Student: The target is arsenate reductase (glutaredoxin), with this sequence: MKKIYHLGSCSTCKRILKELEPLDGVALQEIKTEPITADQLEAMKNRAGSYENLFSRRAMLFRQKELHKKKLTENDYKNLILEHYTFLKRPVILLEDKIFIGNSKKVVNAAKGILHS

The starting antibody Fv is: VH: EVQLVQSGAEVKKPGASVKVSCKASGYTLTDYGTHWVRQAPGQGLEWIGGIDPYSGYTKYRQKFQGRVTMTADTSTSTVYMELSSLRSEDTAVYYCARYTYIYEGGGEHIAIDVWGQGTLVTVSS VL: DVQVTQSPSSLSASVGDRVTITCRSSQSLYDSVIGNLLSWYLHKPGKAPQLLIYEASNRASGVPDRFSGSGSGTDFTLTISSLQPEDFATYYCMQLLYYPLTFGQGTKVEIK

A model of the two together, with the target as the first chain:
């Protein structure tokens, strides 16, 4: 399975998608207009090792809801990501059994190398 | 051309309410947070509260809790702030501003970047 | 609430001068994930506030190179390397790490 979860308002996501072209055979899902499902998130978690590894602490609601003051469990991270799309780190790139999360050049270059090998 | 355009100036008597509108253009309202800040004459900037238009979640500065309500209308790309039980101390210019993610230098950053032009609310007897 | 205190409250300067404004926070504004959540704004009467610097040291898009931000933790500085006529305004720092969001009291930069 080759799939990219992205956000249309994220210019870095747009740049990365362009950088990874051609995207033939890669499914794309814009996570605001097509919210991720629990099954999709579980598939990400199984590759990432934890829901915490998928969780964005940069979301406005993280500090606004004072979540930074709490000890969050794996179930908390899962539920928060399913409740609000901004809690998912982005982009999330799935290439078979591998996952690439975020926008660092190292991560993107590694994903590019595997996608086009 | 990201813009926030606010409703016009208002004159109110003590005890009344005011509802200020903030219309977003050049971006999708539900992608970003919206905050409200005011400046009373001769004073600095004071944060009032914020709303996440996607979920409707609000956070208010404690001194405004119980007097302020923030709402969003996604169909018109507009955020509203209503302040009730107005006092002369509420005379100020009221600004809306966008909480955003900035994607520069290969990183993801946060800021309050774009502000509306301001709405003067005058409370006088 | 996190207090942010600016210094000076006002200053007079000439075109071409180097101007330095400081901002001190009652608590550290450093977050290990995000960095230093301190912003600088320029504000003129009758205008919207303008973002100059975000996350302590990043220049906002379209902001001239003469503006720079530095500092970490509790102590931050905005520097204008060569003051221009359009830079006479009131400057504010704002912390974005803790709610309520709080601003410094402002620094009015006036023409000498």
């Amino acid at each position: 399975m080759k799939k990219i979860y992205h956000l249309g308002s994220c210019s870095t996501c747009k740049r990365i998608l362009k950088e990874l072209e051609p995207l033939d055979g890669v499914a794309l899902q814009e996570i605001k207009t097509e919210p991720i499902t629990a099954d999709q998130l579980e598939a990400m978690k199984n590759r990432a090792g934890s829901y915490e590894n998928l969780f964005s602490r940069r979301a406005m609601l993280f500090r606004q809801k004072e979540l930074h003051k709490k000890k969050l469990t794996e179930n908390d991270y899962k539920n928060l990501i399913l409740e609000h799309y901004t809690f998912l780190k982005r982009p999330v790139i799935l290439l078979e059994d591998k996952i690439f999360i975020g926008n660092s050049k190292k991560v993107v270059n590694a994903a590019k190398g595997i996608l086009h090998s | 051309e990201v813009q926030l355009v606010q409703s016009g100036a208002e004159v109110k008597k003590p005890g009344a309410s005011v509802k200020v509108s903030c219309k977003a253009s050049g971006y999708t309202l539900t992608d970003y947070g919206t905050h409200w800040v005011r400046q009373a004459p001769g004073q600095g900037l004071e944060w009032i509260g914020g709303i996440d238009p996607y979920s409707g979640y609000t956070k208010y500065r404690q001194k405004f809790q119980g007097r302020v309500t923030m709402t969003a209308d996604t169909s018109t790309s507009t955020v509203y702030m209503e302040l009730s039980s107005l006092r002369s101390e509420d005379t100020a210019v009221y600004y809306c501003a966008r909480y955003t993610y900035i994607y520069e230098g290969g990183g993801e950053h946060i800021a309050i970047d774009v502000w509306g032009q301001g709405t003067l609310v005058t409370v006088s007897s | 609430d996190v207090q942010v205190t600016q210094s000076p409250s006002s200053l007079s300067a000439s075109v071409g001068d180097r101007v330095t404004i400081t901002c001190r926070s009652s608590q550290s504004l450093y977050d290990s994930v995000i960095g230093n959540l301190l912003s600088w704004y320029l504000h003129k009467p009758g205008k919207a506030p303008q973002l100059l610097i975000y996350e302590a040291s990043n220049r906002a898009s379209g902001v001239p190179d003469r503006f720079s931000g530095s500092g970490s933790g509790t102590d931050f500085t905005l520097t204008i390397s060569s003051l221009q006529p359009e830079d006479f305004a009131t400057y504010y720092c704002m912390q974005l790490l803790y709610y309520p969001l709080t601003f410094g009291q402002g620094t009015k930069v006036e023409i000498k």

Where do they meet?

Tutor: The site centers on a helical stretch carrying Met60, Leu61, Arg63 and Gln64, with Arg58 in the adjoining loop. Lys32, His84, Tyr85 and the segment from Ser9 to Thr12 also take part. Antibody residues always carry VH or VL here, and unlabelled residues are the target's. Numbering is sequential along each chain. All the structures and binding effects, however believable, are computed rather than measured.

Student: What does the replacement VL Ile34→Val do?

Tutor: This CDR-L1 isoleucine rests against Arg58. With valine the ranking is essentially unchanged, so the parent sequence, meaning the best design so far, stays as it is. Valine still meets Arg58, which gains a salt bridge to VL Glu55. The extra methyl group seems dispensable.

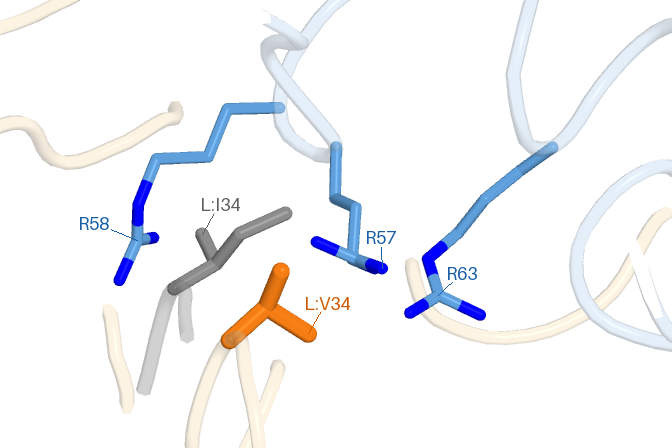
VL Ile34→Val near Arg57, Arg58 and Arg63, with the old side chain gray, the new one orange and target residues blue. The close-ups each come from a single predicted structure, whose polar contacts are dashed; the text goes by what most predictions agree on, which may be fewer bonds.

Student: And VH Ile110→Gln/VL Ile34→Asp?

Tutor: Both isoleucines touch Arg58, the VH one only lightly. The variant ranks far worse, and its placement on the target is uncertain. Aspartate beside arginine sounds attractive, but these positions may need nonpolar surface against the arginine's long side chain.

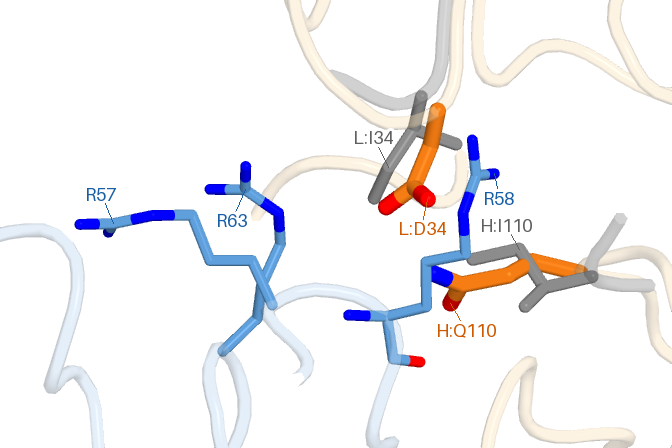
VH Ile110→Gln/VL Ile34→Asp with Arg57, Arg58 and Arg63.

Student: What about VH Tyr103→Phe/VL Asp31→Tyr?

Tutor: The CDR-H3 tyrosine lies against Cys10 and Thr12, and the aspartate forms a salt bridge with Arg63. Predicted affinity falls. No dependable structure emerges, so losing the charge pair is only a plausible cause, and the missing tyrosine hydroxyl could matter too.

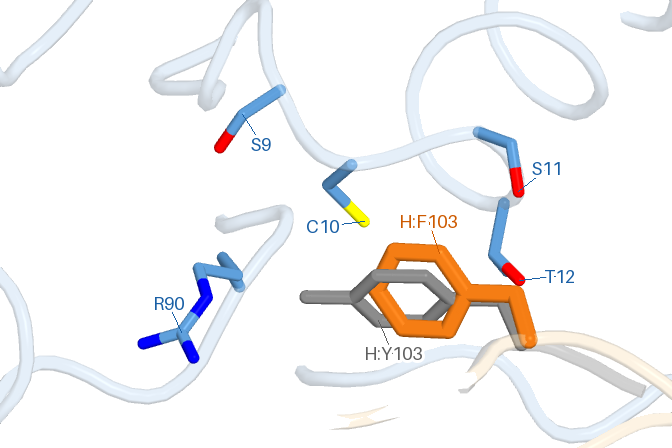
VH Tyr103→Phe beside Ser9, Cys10, Ser11, Thr12 and Arg90.

Student: How does VH Gly33→Gln fare?

Tutor: This CDR-H1 glycine just grazes Met60. Glutamine gives a much poorer predicted binder, with no clear binding arrangement. Perhaps this parent sequence cannot accommodate the added side chain.

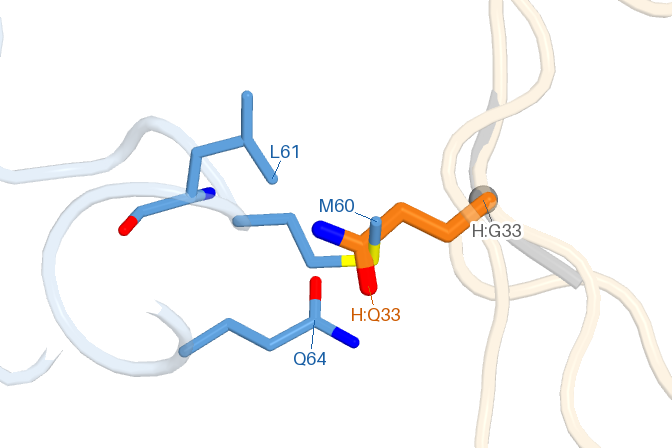
VH Gly33→Gln near Met60, Leu61 and Gln64.

Student: What happens with VH Asp52→Ser/VH Tyr54→Glu?

Tutor: In CDR-H2, the aspartate touches Leu61 and hydrogen-bonds to His84, while the tyrosine sits against Lys32, His84 and Tyr85. The step is computed to be strongly unfavorable, leaving the complex poorly defined. Serine may be too short to reach His84, and glutamate probably cannot stand in for a broad ring, even near a lysine.

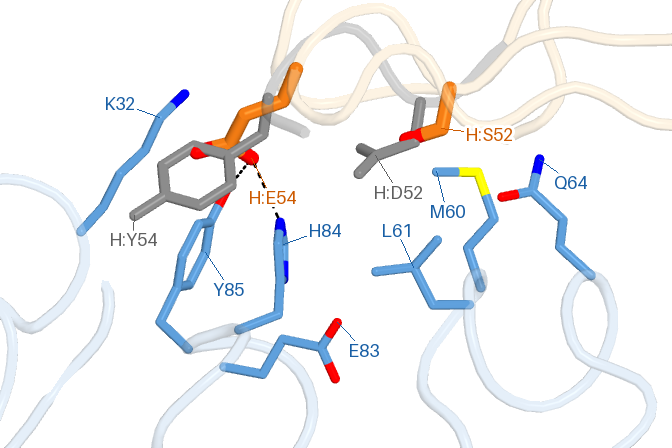
VH Asp52→Ser/VH Tyr54→Glu with Lys32, Leu61, His84 and Tyr85.

Student: And VH Tyr99→Trp?

Tutor: This CDR-H3 tyrosine leans on Met60 and hydrogen-bonds to the Arg58 backbone. The variant is predicted to bind far more weakly and cannot be placed reliably. Tryptophan is bulkier and lacks the hydroxyl, either of which could spoil the fit.

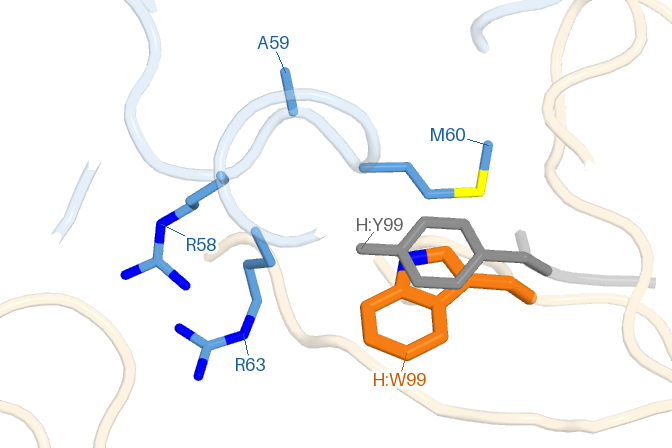
VH Tyr99→Trp beside Arg58, Ala59, Met60 and Arg63.

Student: What does VH Tyr32→Leu/VH Ile110→Leu do?

Tutor: The CDR-H1 tyrosine has no consistent target contact, and the CDR-H3 isoleucine only brushes Arg58. This pair ranks far better and becomes the parent sequence. Both leucines lightly touch Met60, VH Leu110 still brushes Arg58, and VH Tyr103 gains contact with Ser11. A better nonpolar fit around the methionine is plausible, but such light contacts hardly explain so large a gain, and neither replacement can be credited alone.

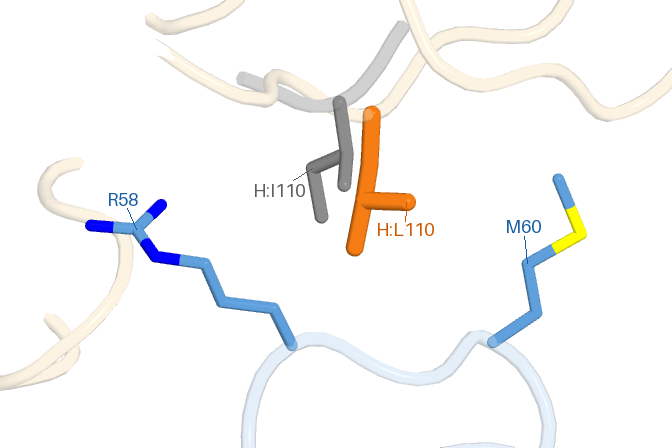
VH Ile110→Leu near Arg58 and Met60.

Student: How about VH Tyr101→Asp/VH Gly106→Arg?

Tutor: Both are in CDR-H3. The tyrosine lies against Ala59 and Met60 and hydrogen-bonds to the Met60 backbone, while the glycine's backbone bonds to Asn103. Predicted affinity falls sharply, with no trustworthy structure to inspect. Aspartate likely forfeits the ring's packing, and arginine may strain the loop or be repelled by this basic site.

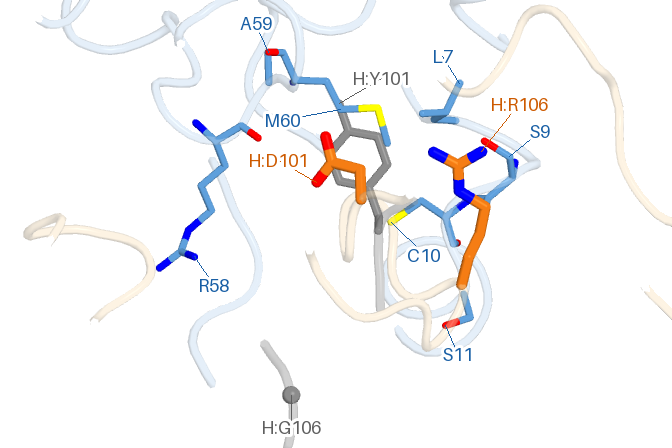
VH Tyr101→Asp/VH Gly106→Arg with Ser9, Cys10, Arg58, Ala59 and Met60.

Student: And VH Asp52→Trp/VH Leu110→Glu?

Tutor: The aspartate contacts Leu61 and bonds to His84, and the leucine skims Arg58 and Met60. This step ranks much worse, and its contacts are uncertain. Tryptophan may crowd a small polar niche, while glutamate would put a charge beside the nonpolar methionine.

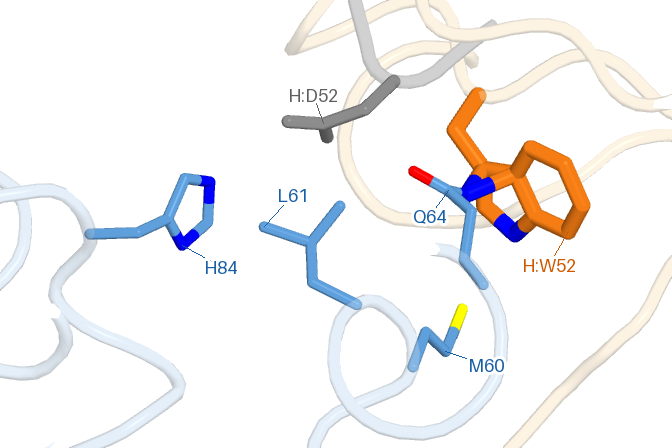
VH Asp52→Trp among Met60, Leu61, Gln64 and His84.

Student: What does VH Gly33→Gln do in the parent sequence with the two leucines?

Tutor: The glycine still only grazes Met60. Once more the replacement is computed to be highly unfavorable, without a well-defined complex. Lack of room remains a possible reason.

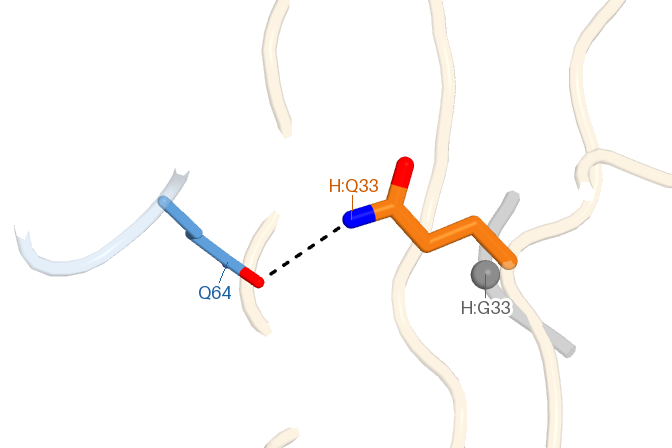
VH Gly33→Gln beside Gln64.

Student: What about VH Tyr54→Ala?

Tutor: That removes the ring lying against Lys32, His84 and Tyr85. The result is a far poorer predicted binder whose position is unsettled. As a single replacement, it shows that this tyrosine matters to the prediction, probably by covering surface that a methyl group cannot.

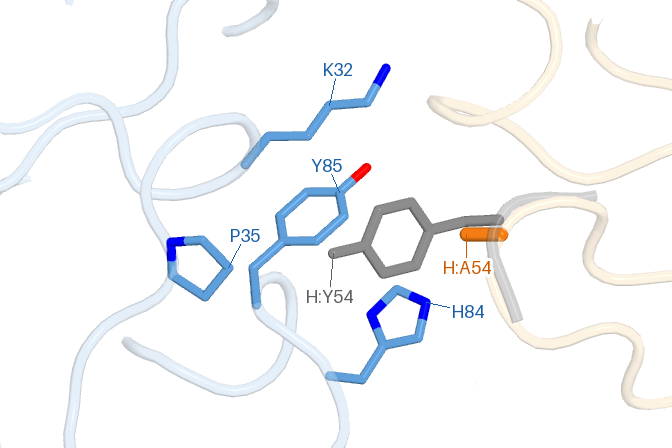
VH Tyr54→Ala with Lys32, Pro35, His84 and Tyr85.

Student: How does VH Thr100→Gly/VL Ile34→Val fare?

Tutor: The CDR-H3 threonine has a glancing contact with Met60, and the isoleucine rests on Arg58. Predicted affinity rises, and both replacements join the parent sequence. The glycine stays in light contact with Met60, and the valine only brushes Arg58.

Elsewhere, VH Tyr101 leaves Ala59 and the Met60 backbone to lie against Arg58 and hydrogen-bond to its backbone. VL Tyr99 gains a hydrogen bond to Gln64, while VH Asp52 loses touch with Leu61. Glycine may let CDR-H3 settle differently. The valine's earlier neutrality fits that idea, although it was in a different background.

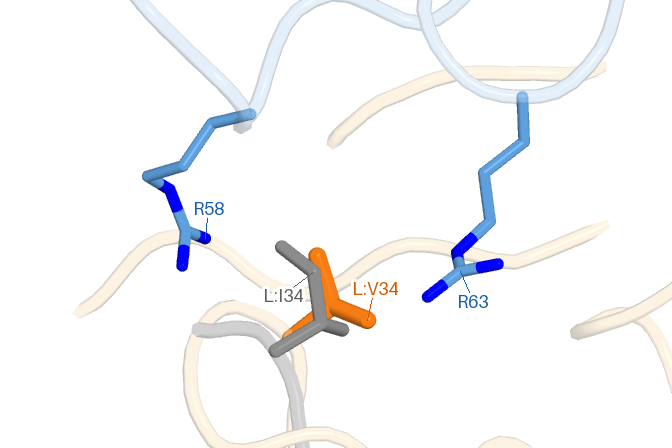
VL Ile34→Val near Arg58 and Arg63.

Student: And VH Tyr54→Gly/VH Tyr57→Arg?

Tutor: The first ring covers Lys32, His84 and Tyr85. The second lies along Leu61, Gln64 and Lys65 and hydrogen-bonds to the Gln64 backbone. The variant is predicted to bind much more weakly, in no dependable orientation. It presumably loses aromatic packing across CDR-H2, and arginine near Lys65 may add repulsion.

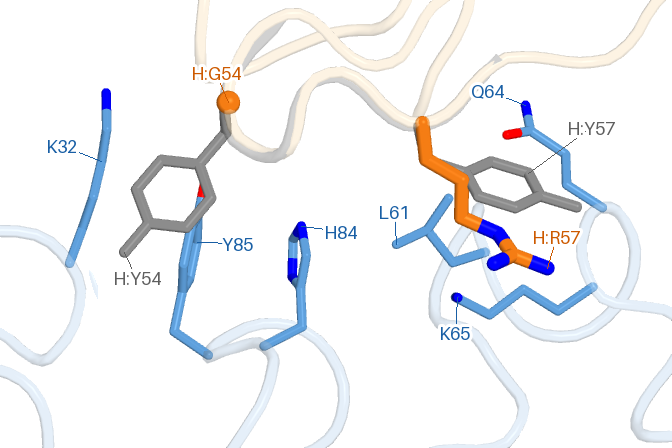
VH Tyr54→Gly/VH Tyr57→Arg with Lys32, Leu61, Gln64, Lys65, His84 and Tyr85.

Student: What does VH Gly33→Gln do in the current parent sequence?

Tutor: The glycine again makes only marginal contact with Met60. This time the variant ranks better and is carried forward. Glutamine lies against Met60 and hydrogen-bonds to Gln64. VH Lys59 also gains a bond to the Gln64 backbone, and VH Tyr103 gains contact with Cys10.

Only VH Thr100→Gly/VL Ile34→Val separates this background from the previous one in which glutamine ranks far worse. That pair apparently lets it fit, perhaps because removing the threonine side chain frees space near Met60.

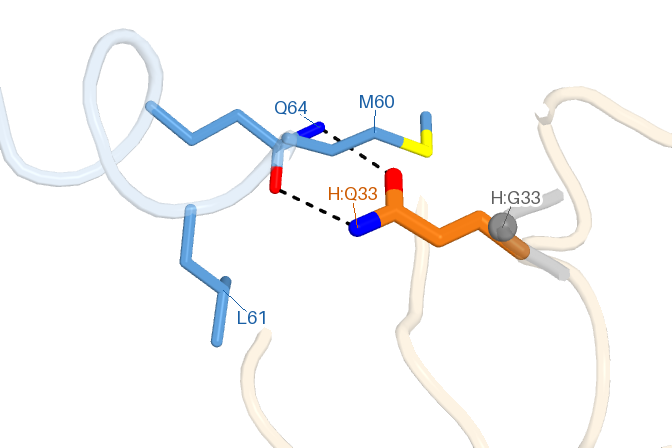
VH Gly33→Gln with Met60, Leu61 and Gln64.

Student: What about VH Leu110→Pro/VL Leu97→Val?

Tutor: VH Leu110 now sits against Met60. VL Leu97, in CDR-L3, rests on Arg63 and hydrogen-bonds to it through its own backbone. Predicted affinity falls steeply, so the parent sequence stands. Proline merely grazes Arg63, and valine only skims Arg63 and His68. VL Tyr98 gains contact with Lys69, but VL Asp31 loses its salt bridge to Arg63, and VH Tyr57 its bond to the Gln64 backbone. The shorter side chains, or proline's rigidity, may shift the interface.

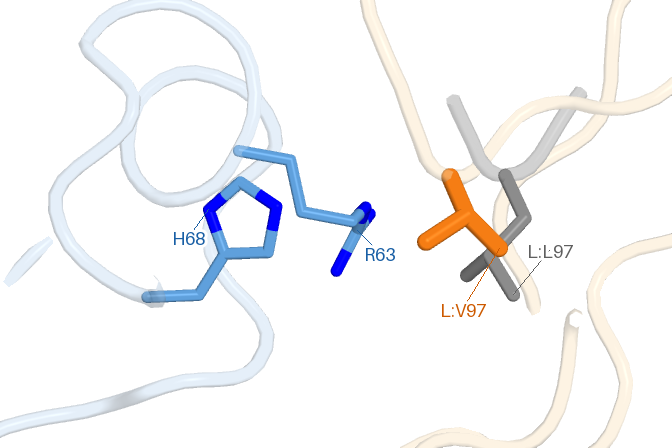
VL Leu97→Val beside Arg63 and His68.

Student: Which design ranks best overall?

Tutor: The one carrying VH Tyr32→Leu/VH Gly33→Gln/VH Thr100→Gly/VH Ile110→Leu/VL Ile34→Val. It ranks far better than the start, and its interface is predicted with confidence. Its sequence is: VH: EVQLVQSGAEVKKPGASVKVSCKASGYTLTDLQTHWVRQAPGQGLEWIGGIDPYSGYTKYRQKFQGRVTMTADTSTSTVYMELSSLRSEDTAVYYCARYGYIYEGGGEHLAIDVWGQGTLVTVSS VL: DVQVTQSPSSLSASVGDRVTITCRSSQSLYDSVVGNLLSWYLHKPGKAPQLLIYEASNRASGVPDRFSGSGSGTDFTLTISSLQPEDFATYYCMQLLYYPLTFGQGTKVEIK

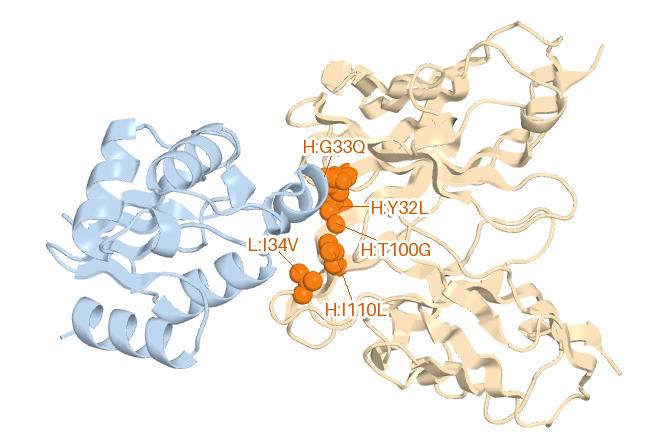
The whole final complex, with the target pale blue, the binder pale orange and side chains that differ from the start as orange spheres.

Student: So what does this target want from a binder?

Tutor: The predictions favor uncharged packing around Met60, from VH Tyr99 and VH Leu110, the latter introduced together with VH Leu32. VH Gln33 adds packing there and a hydrogen bond to Gln64, but is favored only once VH Gly100 and VL Val34 are present.

They also favor keeping the tyrosines: VH Tyr54 against Lys32, His84 and Tyr85, VH Tyr57 along the helix, and VH Tyr101 at Arg58. Acidic side chains meet the target's positive charges in the model, with VH Asp31 at Lys32, VH Glu108 at Arg90 and VL Asp31 at Arg63. VH Asp52 bonds to His84, VL Leu97 supports Arg63, and VL position 34 accepts isoleucine or valine.

They disfavor removing the ring of VH Tyr54 or enlarging VH Tyr99 to tryptophan. Polar residues or proline at VH position 110, and aspartate at VL position 34, also look worth avoiding, though that evidence comes only from paired replacements.